# A nanobody against the strands of a cupin

A site built largely from β-strands poses a mixed chemical problem. Exposed backbone needs hydrogen-bond partners, nonpolar side chains need covering, and nearby acids resist losing their water. Here that site belongs to a cupin type-2 domain-containing protein from Candidatus Thorarchaeota.

Target sequence: MVRIYKAKDSERVSRAGYVANYVADLKFMRSLESCGVILVEISDIGKSSPHAHEHLEEVFIILSKMMIYINDTPYELDEGDVVIVQPGEEHSFETKNNQSGKIIALKFPNIKDDKVVKGKQNTS

Starting nanobody: QVQLVESGGGLVQAGGSLRLSCTASGYTVSEFNNAWYRQAPGKERELVAAIFSSGGENYADSVKGRFTISRDNTKNTVSLQMDSLKPEDTAVYYCNAVVLYKRTKEVQSFWGQGTQVTVSS

Folding the sequences together gives this model.
């Protein structure tokens, strides 16, 4: 299942010179040998095409307010939220009000050509 | 167990109005995201309107200004007021609830059985 960790529910710890927000403690289904790191910028007219991964787990760190669609079902995301999707879980992102959006995507493990579009195989 | 039961569908003339209601059990409607979807024959199911736990609302472009989603915490219901109905609004309408479980952080979606709306020209 898709899991969403809301930043507003994080454990907040004040320290000298900064505040730490512990948003998520993630457990993965398999041993991890690699991680792919992707900076994603969604344009102000952007809606990503829905896709899933065949084998990898993907973590999204949300850097601006946006919407996720999980099998065409919308869920509101705020800055600092963490989302984890399992293999086969279809998702896409959409920004609102002609605003751009930013996400850090982390792939576990770092597998190329693992993307599956609804009704199609990955061609890259 | 989460259960959703739709009512209020039927036959209506173009330009008319209907109010769909979704009665929820097993959760409190104000704490979850709720939505209405529709599916016309031969078409994919599409989002019509959503109301989020935040109070935010989202509408398909084709229904903006004509449809209004709302919830009633006393009756634990989610409603879709449909005004200025058009023949192209003819579809089966489904109630949807999306829960984020606080312990597991898992997101799960639940669906009603659907109610038919038919708009005659």
């Amino acid at each position: 299942m898709v899991r969403i960790y809301k930043a507003k529910d994080s454990e907040r710890v004040s320290r000298a010179g900064y505040v730490a927000n512990y948003v998520a403690d993630l457990k993965f289904m398999r041993s991890l040998e690699s991680c792919g790191v992707i900076l994603v910028e969604i344009s102000d007219i952007g809606k990503s095409s829905p896709h899933a991964h065949e084998h990898l787990e993907e973590v999204f760190i949300i850097l601006s307010k946006m919407m996720i669609y999980i099998n065409d079902t919308p869920y509101e995301l705020d800055e600092g939220d963490v989302v984890i999707v399992q293999p086969g879980e279809e998702h896409s992102f959409e920004t609102k009000n002609n605003q751009s959006g930013k996400i850090i995507a982390l792939k576990f493990p770092n597998i190329k050509d693992d993307k599956v579009v609804k009704g199609k195989q990955n061609t890259s | 167990q989460v259960q959703l039961v739709e009512s209020g569908g039927g036959l209506v003339q173009a330009g008319g109005s209907l109010r769909l209601s979704c009665t929820a059990s097993g959760y409190t409607v104000s704490e979850f995201n709720n939505a209405w979807y529709r599916q016309a024959p031969g078409k994919e199911r599409e989002l019509v309107a959503a109301i989020f736990s935040s109070g935010g609302e989202n509408y398909a472009d084709s229904v903006k200004g004509r449809f209004t989603i709302s919830r009633d915490n006393t009756k634990n219901t989610v409603s879709l007021q449909m005004d200025s109905l058009k023949p192209e609004d003819t579809a089966v309408y489904y109630c949807n609830a999306v829960v984020l479980y606080k312990r597991t952080k898992e997101v799960q979606s639940f669906w009603g059985q659907g109610t038919q709306v038919t708009v005659s020209s």

All structures and outcomes here are computed predictions, not measurements. Numbering runs sequentially along each chain, without an antibody scheme. Each variant changes the nanobody and is compared with the current lead, initially the starting design.

## CDR3 and the target's first residues

What follows from changing lysine 102 to arginine, glutamate 106 to valine and glutamine 108 to glutamate, all in CDR3?

Prediction: The variant scores about level with the current lead, which stays. Position 102 has no steady contact either way, 106 still rests on target Met1 and Arg3, and 108 on Met1. These contacts seem tolerant of altered charge.

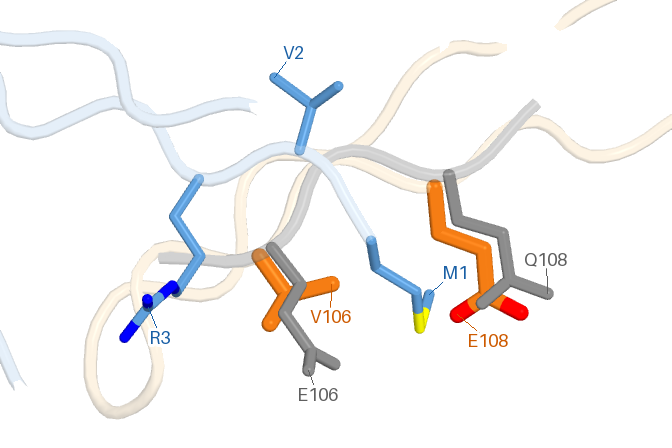
Glutamate 106 to valine and glutamine 108 to glutamate near target Met1, Val2 and Arg3, with old side chains gray, new ones orange and target residues blue. Dashes in these pictures mark polar contacts in a single prediction; the description keeps to bonds found in a majority of the models.

How about serine 54 to threonine in CDR2, with leucine 100 to methionine and glutamate 106 to glycine?

Prediction: This scores far below the current lead, with no reliable placement on the target. In the lead, Ser54 hydrogen-bonds to target Glu76, Leu100 lies against target Ile4, Lys6 and Tyr75, and Glu106 covers target Met1 and Arg3. Any of the three changes could be responsible.

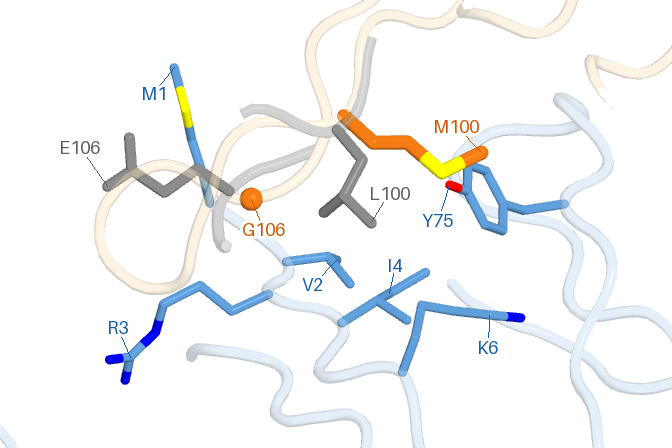
Leucine 100 to methionine and glutamate 106 to glycine, overlaid on the lead's pose, near target Arg3, Ile4 and Tyr75.

## CDR2's patch and the strand pairing

Can CDR2 take phenylalanine 52 to histidine?

Prediction: Alone, this change scores far below the current lead and leaves the pose uncertain. Phe52 covers target Met67, Pro74 and Glu76. A smaller, more polar ring probably suits that partly nonpolar patch poorly.

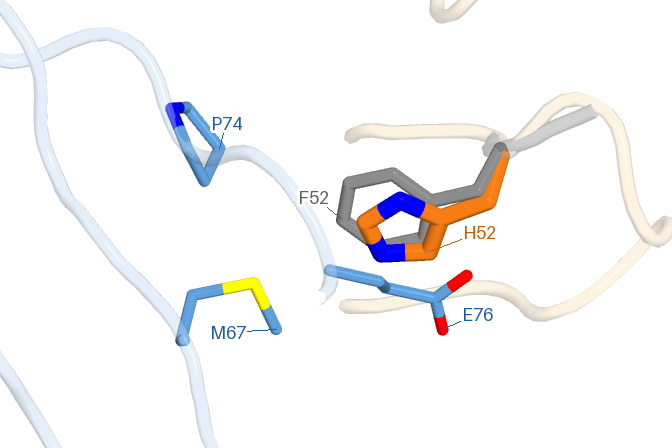
Phenylalanine 52 to histidine, overlaid on the lead's pose, beside target Met67, Pro74 and Glu76.

What if asparagine 33 to valine in CDR1 joins lysine 105 to glutamate and valine 107 to leucine?

Prediction: Together they score far below the current lead, without a dependable pose. The original Asn33 touches target Tyr75, while Lys105 and Val107 pair backbone to backbone with target Ile4 and Val2. Side chains can influence such pairing, so it may be disturbed.

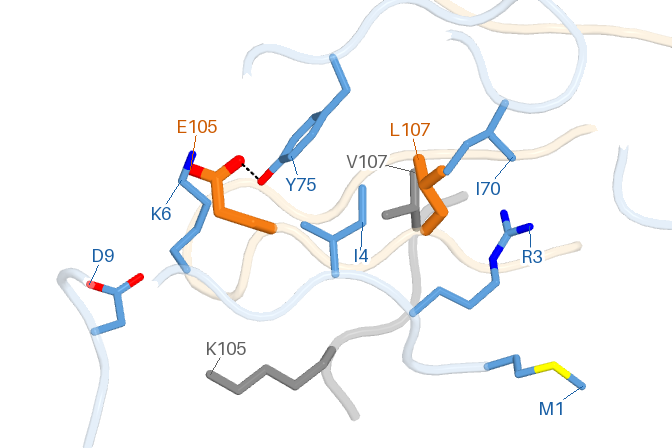
Valine 107 to leucine and lysine 105 to glutamate near target Ile4, Asp9 and Ile70.

Does phenylalanine 52 to leucine suit CDR2?

Prediction: It scores far below the current lead, and no clear pose emerges. Leucine is nonpolar, so that property alone appears insufficient over target Met67 and Pro74. Its shorter, branched shape may matter.

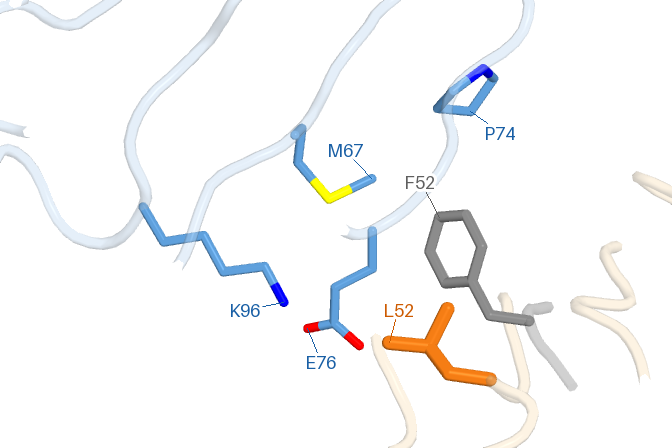
Phenylalanine 52 to leucine near target Met67, Pro74 and Glu76.

And leucine 100 to tyrosine, alone in CDR3?

Prediction: The variant scores below the current lead, its placement uncertain. Leu100 sits against target Ile4, Lys6 and Tyr75, where a large ring with a hydroxyl may be hard to accommodate.

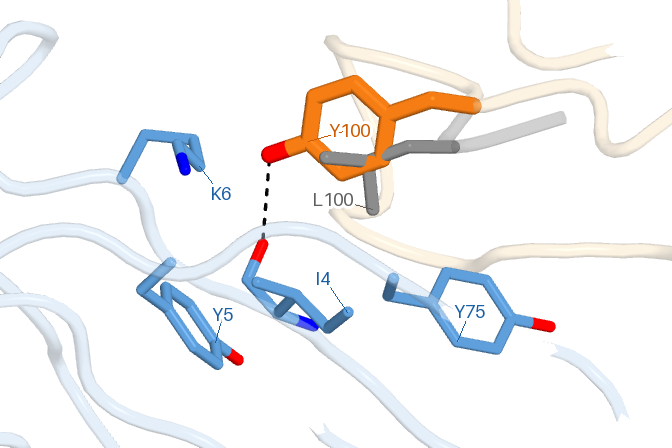
Leucine 100 to tyrosine beside target Ile4, Lys6 and Tyr75.

What comes of serine 54 to lysine, leucine 100 to serine and valine 107 to aspartate?

Prediction: The trio scores far below the current lead and finds no convincing pose. It removes the hydroxyl bonded to target Glu76 and makes both CDR3 positions facing target Ile4 polar. Lost nonpolar packing is a plausible cause, though not an isolated one.

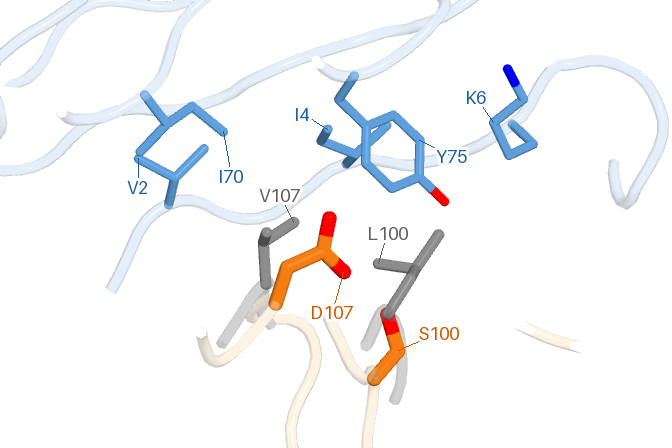
Leucine 100 to serine and valine 107 to aspartate, overlaid on the lead's pose, near target Ile4, Ile70 and Tyr75.

## The surroundings of target Tyr75

How do asparagine 33 to histidine, asparagine 58 to aspartate in CDR2 and lysine 105 to isoleucine fare?

Prediction: They score far below the current lead, with the pose unresolved. Asn58 only grazes target Tyr69 and Lys96, whereas Asn33 meets target Tyr75 and Lys105 lies on target Tyr5. These contacts do not single out a cause.

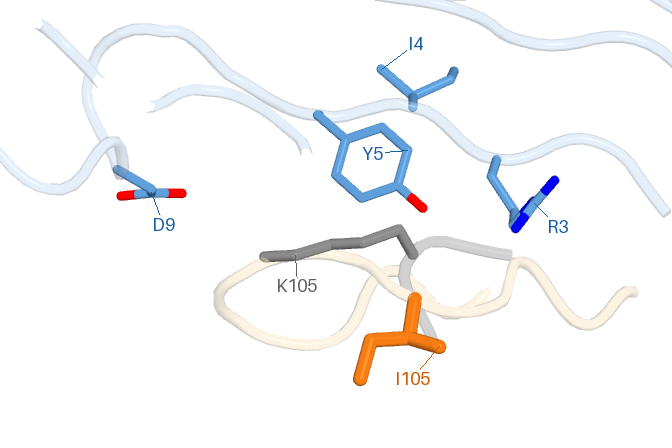
Lysine 105 to isoleucine near target Arg3, Ile4, Tyr5 and Asp9.

What about glycine 56 to serine in CDR2, with leucine 100 to valine and serine 109 to aspartate in CDR3?

Prediction: This combination scores far below the current lead and cannot be placed confidently. Gly56 and Ser109 merely brush target Glu76 and Thr73, respectively. Valine might underfill the space by target Ile4, or the new charge might be unwelcome.

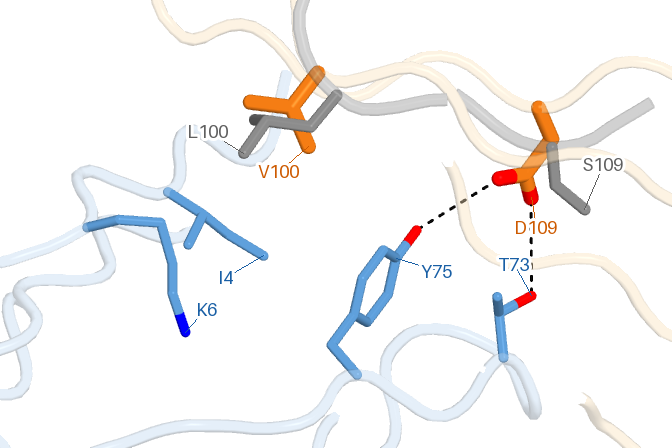
Leucine 100 to valine and serine 109 to aspartate near target Ile4, Thr73 and Tyr75.

Where do asparagine 33 to tryptophan, leucine 100 to isoleucine and lysine 105 to isoleucine leave the design?

Prediction: It scores far below the current lead, lacking a trustworthy pose. Tryptophan could crowd target Tyr75, and branching at 105 could strain the backbone that pairs with target Ile4. The individual effects remain unknown.

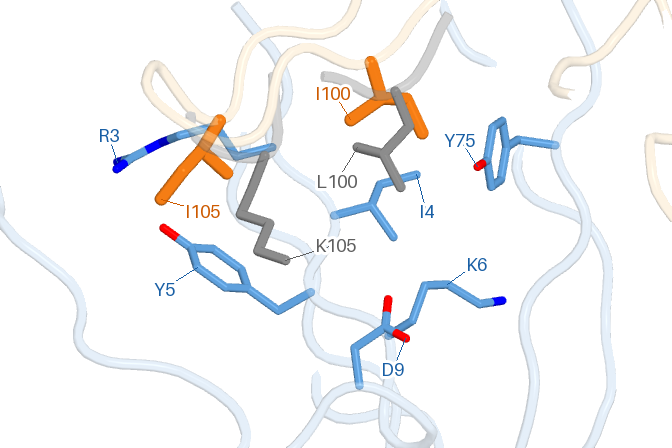
Leucine 100 and lysine 105, each changed to isoleucine and overlaid on the lead's pose, near target Ile4, Tyr5 and Tyr75.

What happens with phenylalanine 52 to methionine, leucine 100 to isoleucine and threonine 104 to serine in CDR3?

Prediction: The set scores far below the current lead, again without a firm pose. Thr104 hardly reaches target Arg3, but the other changes reshape the contacts with target Pro74 and Ile4 at once. Conservative changes may add up.

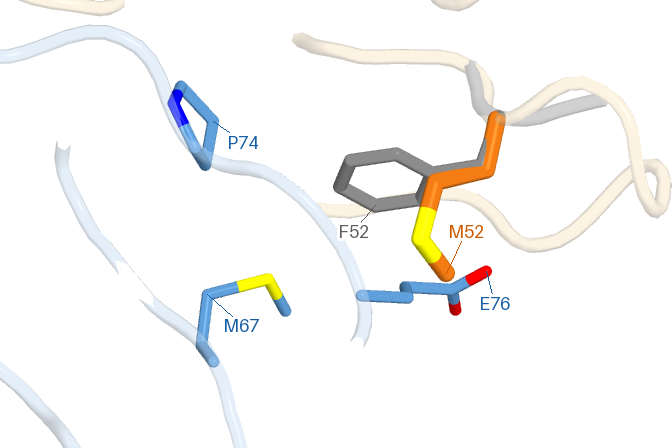
Phenylalanine 52 to methionine, overlaid on the lead's pose, near target Met67, Pro74 and Glu76.

Does CDR1 accept asparagine 33 to aspartate?

Prediction: This single change scores far below the current lead, with no settled pose. Aspartate keeps the shape but brings negative charge beside target Tyr75, not far from Glu76. Repulsion or lost hydration could explain that, though not the results with uncharged replacements, which all accompanied other changes.

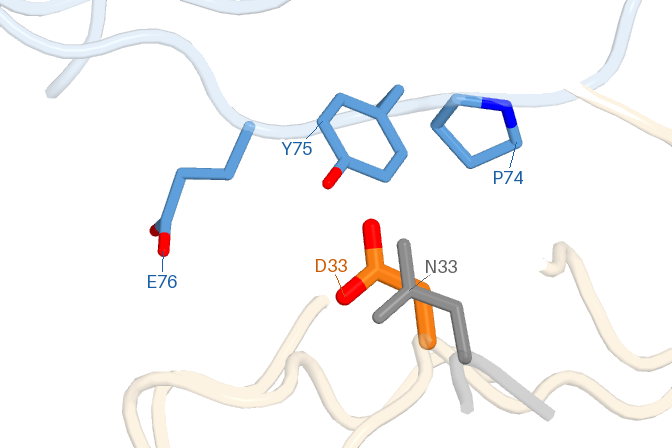
Asparagine 33 to aspartate near target Pro74, Tyr75 and Glu76.

## The flanks of CDR2 and the middle of CDR3

What results from glycine 56 to tyrosine, leucine 100 to isoleucine and lysine 105 to glycine?

Prediction: The variant scores above the current lead and replaces it, carrying all three changes forward. Where Gly56 scarcely met target Glu76, the tyrosine lies against target Met67, Glu76 and Lys96. Ile100 keeps target Ile4 and Tyr75 but leaves Lys6. Gly105 gives up packing on target Tyr5 yet retains the backbone bond to Ile4.

Elsewhere, the nanobody's Phe52 reaches target Tyr75, Lys102 meets target Asp9, and Thr104 gains a backbone hydrogen bond with target Tyr5. Contacts from its Asn33, Val98 and Glu106 to target Tyr75, Thr73 and Met1, respectively, disappear. Broader CDR2 coverage and a more flexible CDR3 may both help, but neither is tested alone.

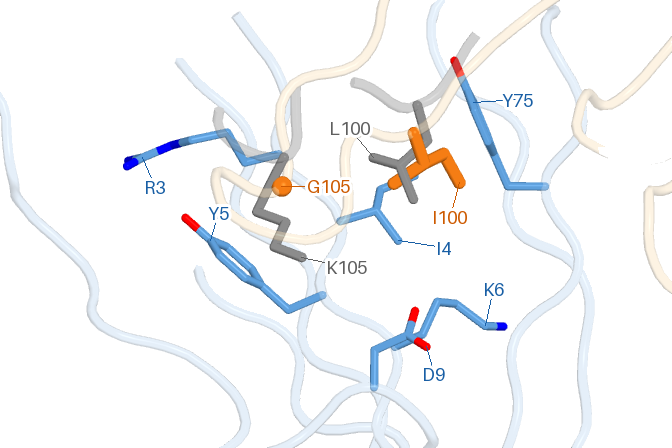
Lysine 105 to glycine and leucine 100 to isoleucine near target Ile4, Tyr5 and Tyr75.

In this setting, what does phenylalanine 52 to methionine do alone?

Prediction: It scores above the current lead and is kept. Methionine covers the same target residues, Met67, Pro74, Tyr75 and Glu76, while framework Leu47 gains a backbone hydrogen bond with target Asp72. A flexible, unbranched chain may let the surfaces settle together. The earlier variant containing Met52 lacked Tyr56 and Gly105, so context probably matters.

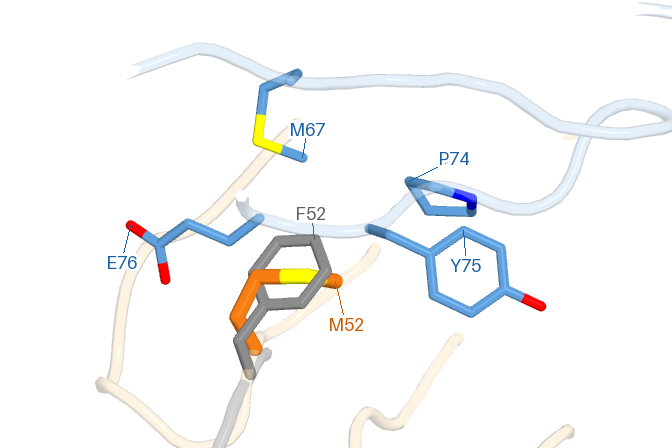
Phenylalanine 52 to methionine beside target Met67, Pro74, Tyr75 and Glu76.

How do asparagine 58 to valine, threonine 104 to serine and glutamine 108 to glutamate combine?

Prediction: They score above the current lead, and all three are retained. Asn58, by now hydrogen-bonded to target Tyr69, gives way to a valine resting on target Pro74. Ser104 preserves the backbone bond with target Tyr5, and 108 has no lasting contact before or after. The new packing may contribute, but the credit cannot be divided.

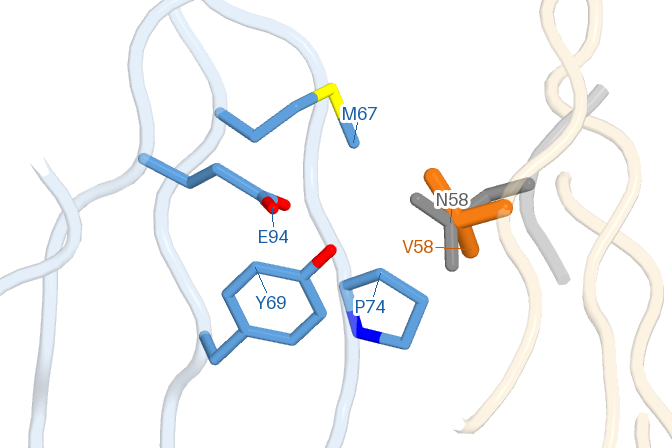
Asparagine 58 to valine near target Met67, Tyr69 and Pro74.

What then of valine 58 to threonine?

Prediction: The two score about the same, so valine stays. Threonine, similar in shape, exchanges packing on target Pro74 for a hydrogen bond to target Tyr69. Either interaction seems to serve.

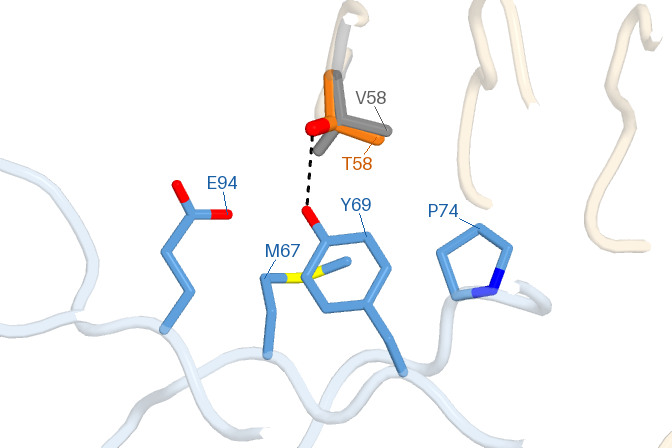
Valine 58 to threonine near target Met67, Tyr69 and Pro74.

## The whole interface

The best design carries Met52, Tyr56, Val58, Ile100, Ser104, Gly105 and Glu108. It scores far above the start, with a confidently predicted interface.

Final nanobody: QVQLVESGGGLVQAGGSLRLSCTASGYTVSEFNNAWYRQAPGKERELVAAIMSSGYEVYADSVKGRFTISRDNTKNTVSLQMDSLKPEDTAVYYCNAVVIYKRSGEVESFWGQGTQVTVSS

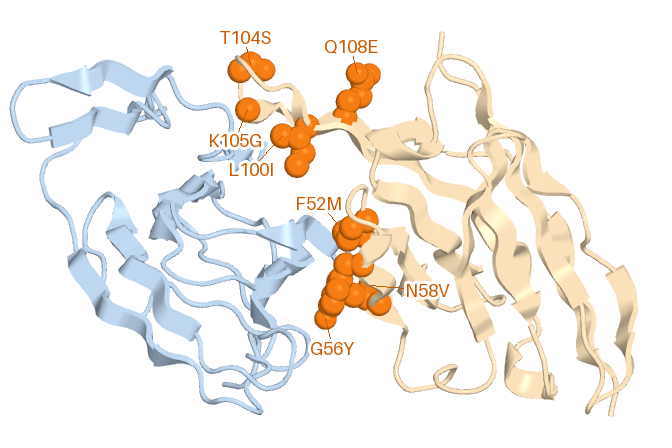
The final complex, with the target pale blue, the nanobody pale orange and side chains that differ from the start as orange spheres.

The predictions favor nonpolar coverage of target Met67, Pro74 and Tyr75, here from flexible Met52 with aromatic Tyr56 alongside and valine or threonine at 58. In CDR3, they favor aliphatic Val98, Ile100 and Val107 against target Tyr75, with the latter two also on Ile4. Small residues at 104 and 105 accompany backbone bonds with target Tyr5 and Ile4.

Polar contacts complete the model: Ser54 bonds to target Glu76, framework Tyr37 to target Asp72 and Thr73, and framework Glu44 forms a salt bridge with target Lys118.

Judged in the starting design, the predictions argue against histidine or leucine at 52, tyrosine at 100 and aspartate at 33. Polar replacements facing target Ile4 are also suspect, though tested only in combination. Because Met52, Ile100 and Ser104 appear both in a low-scoring variant and in the best design, each change is best judged together with its neighbours.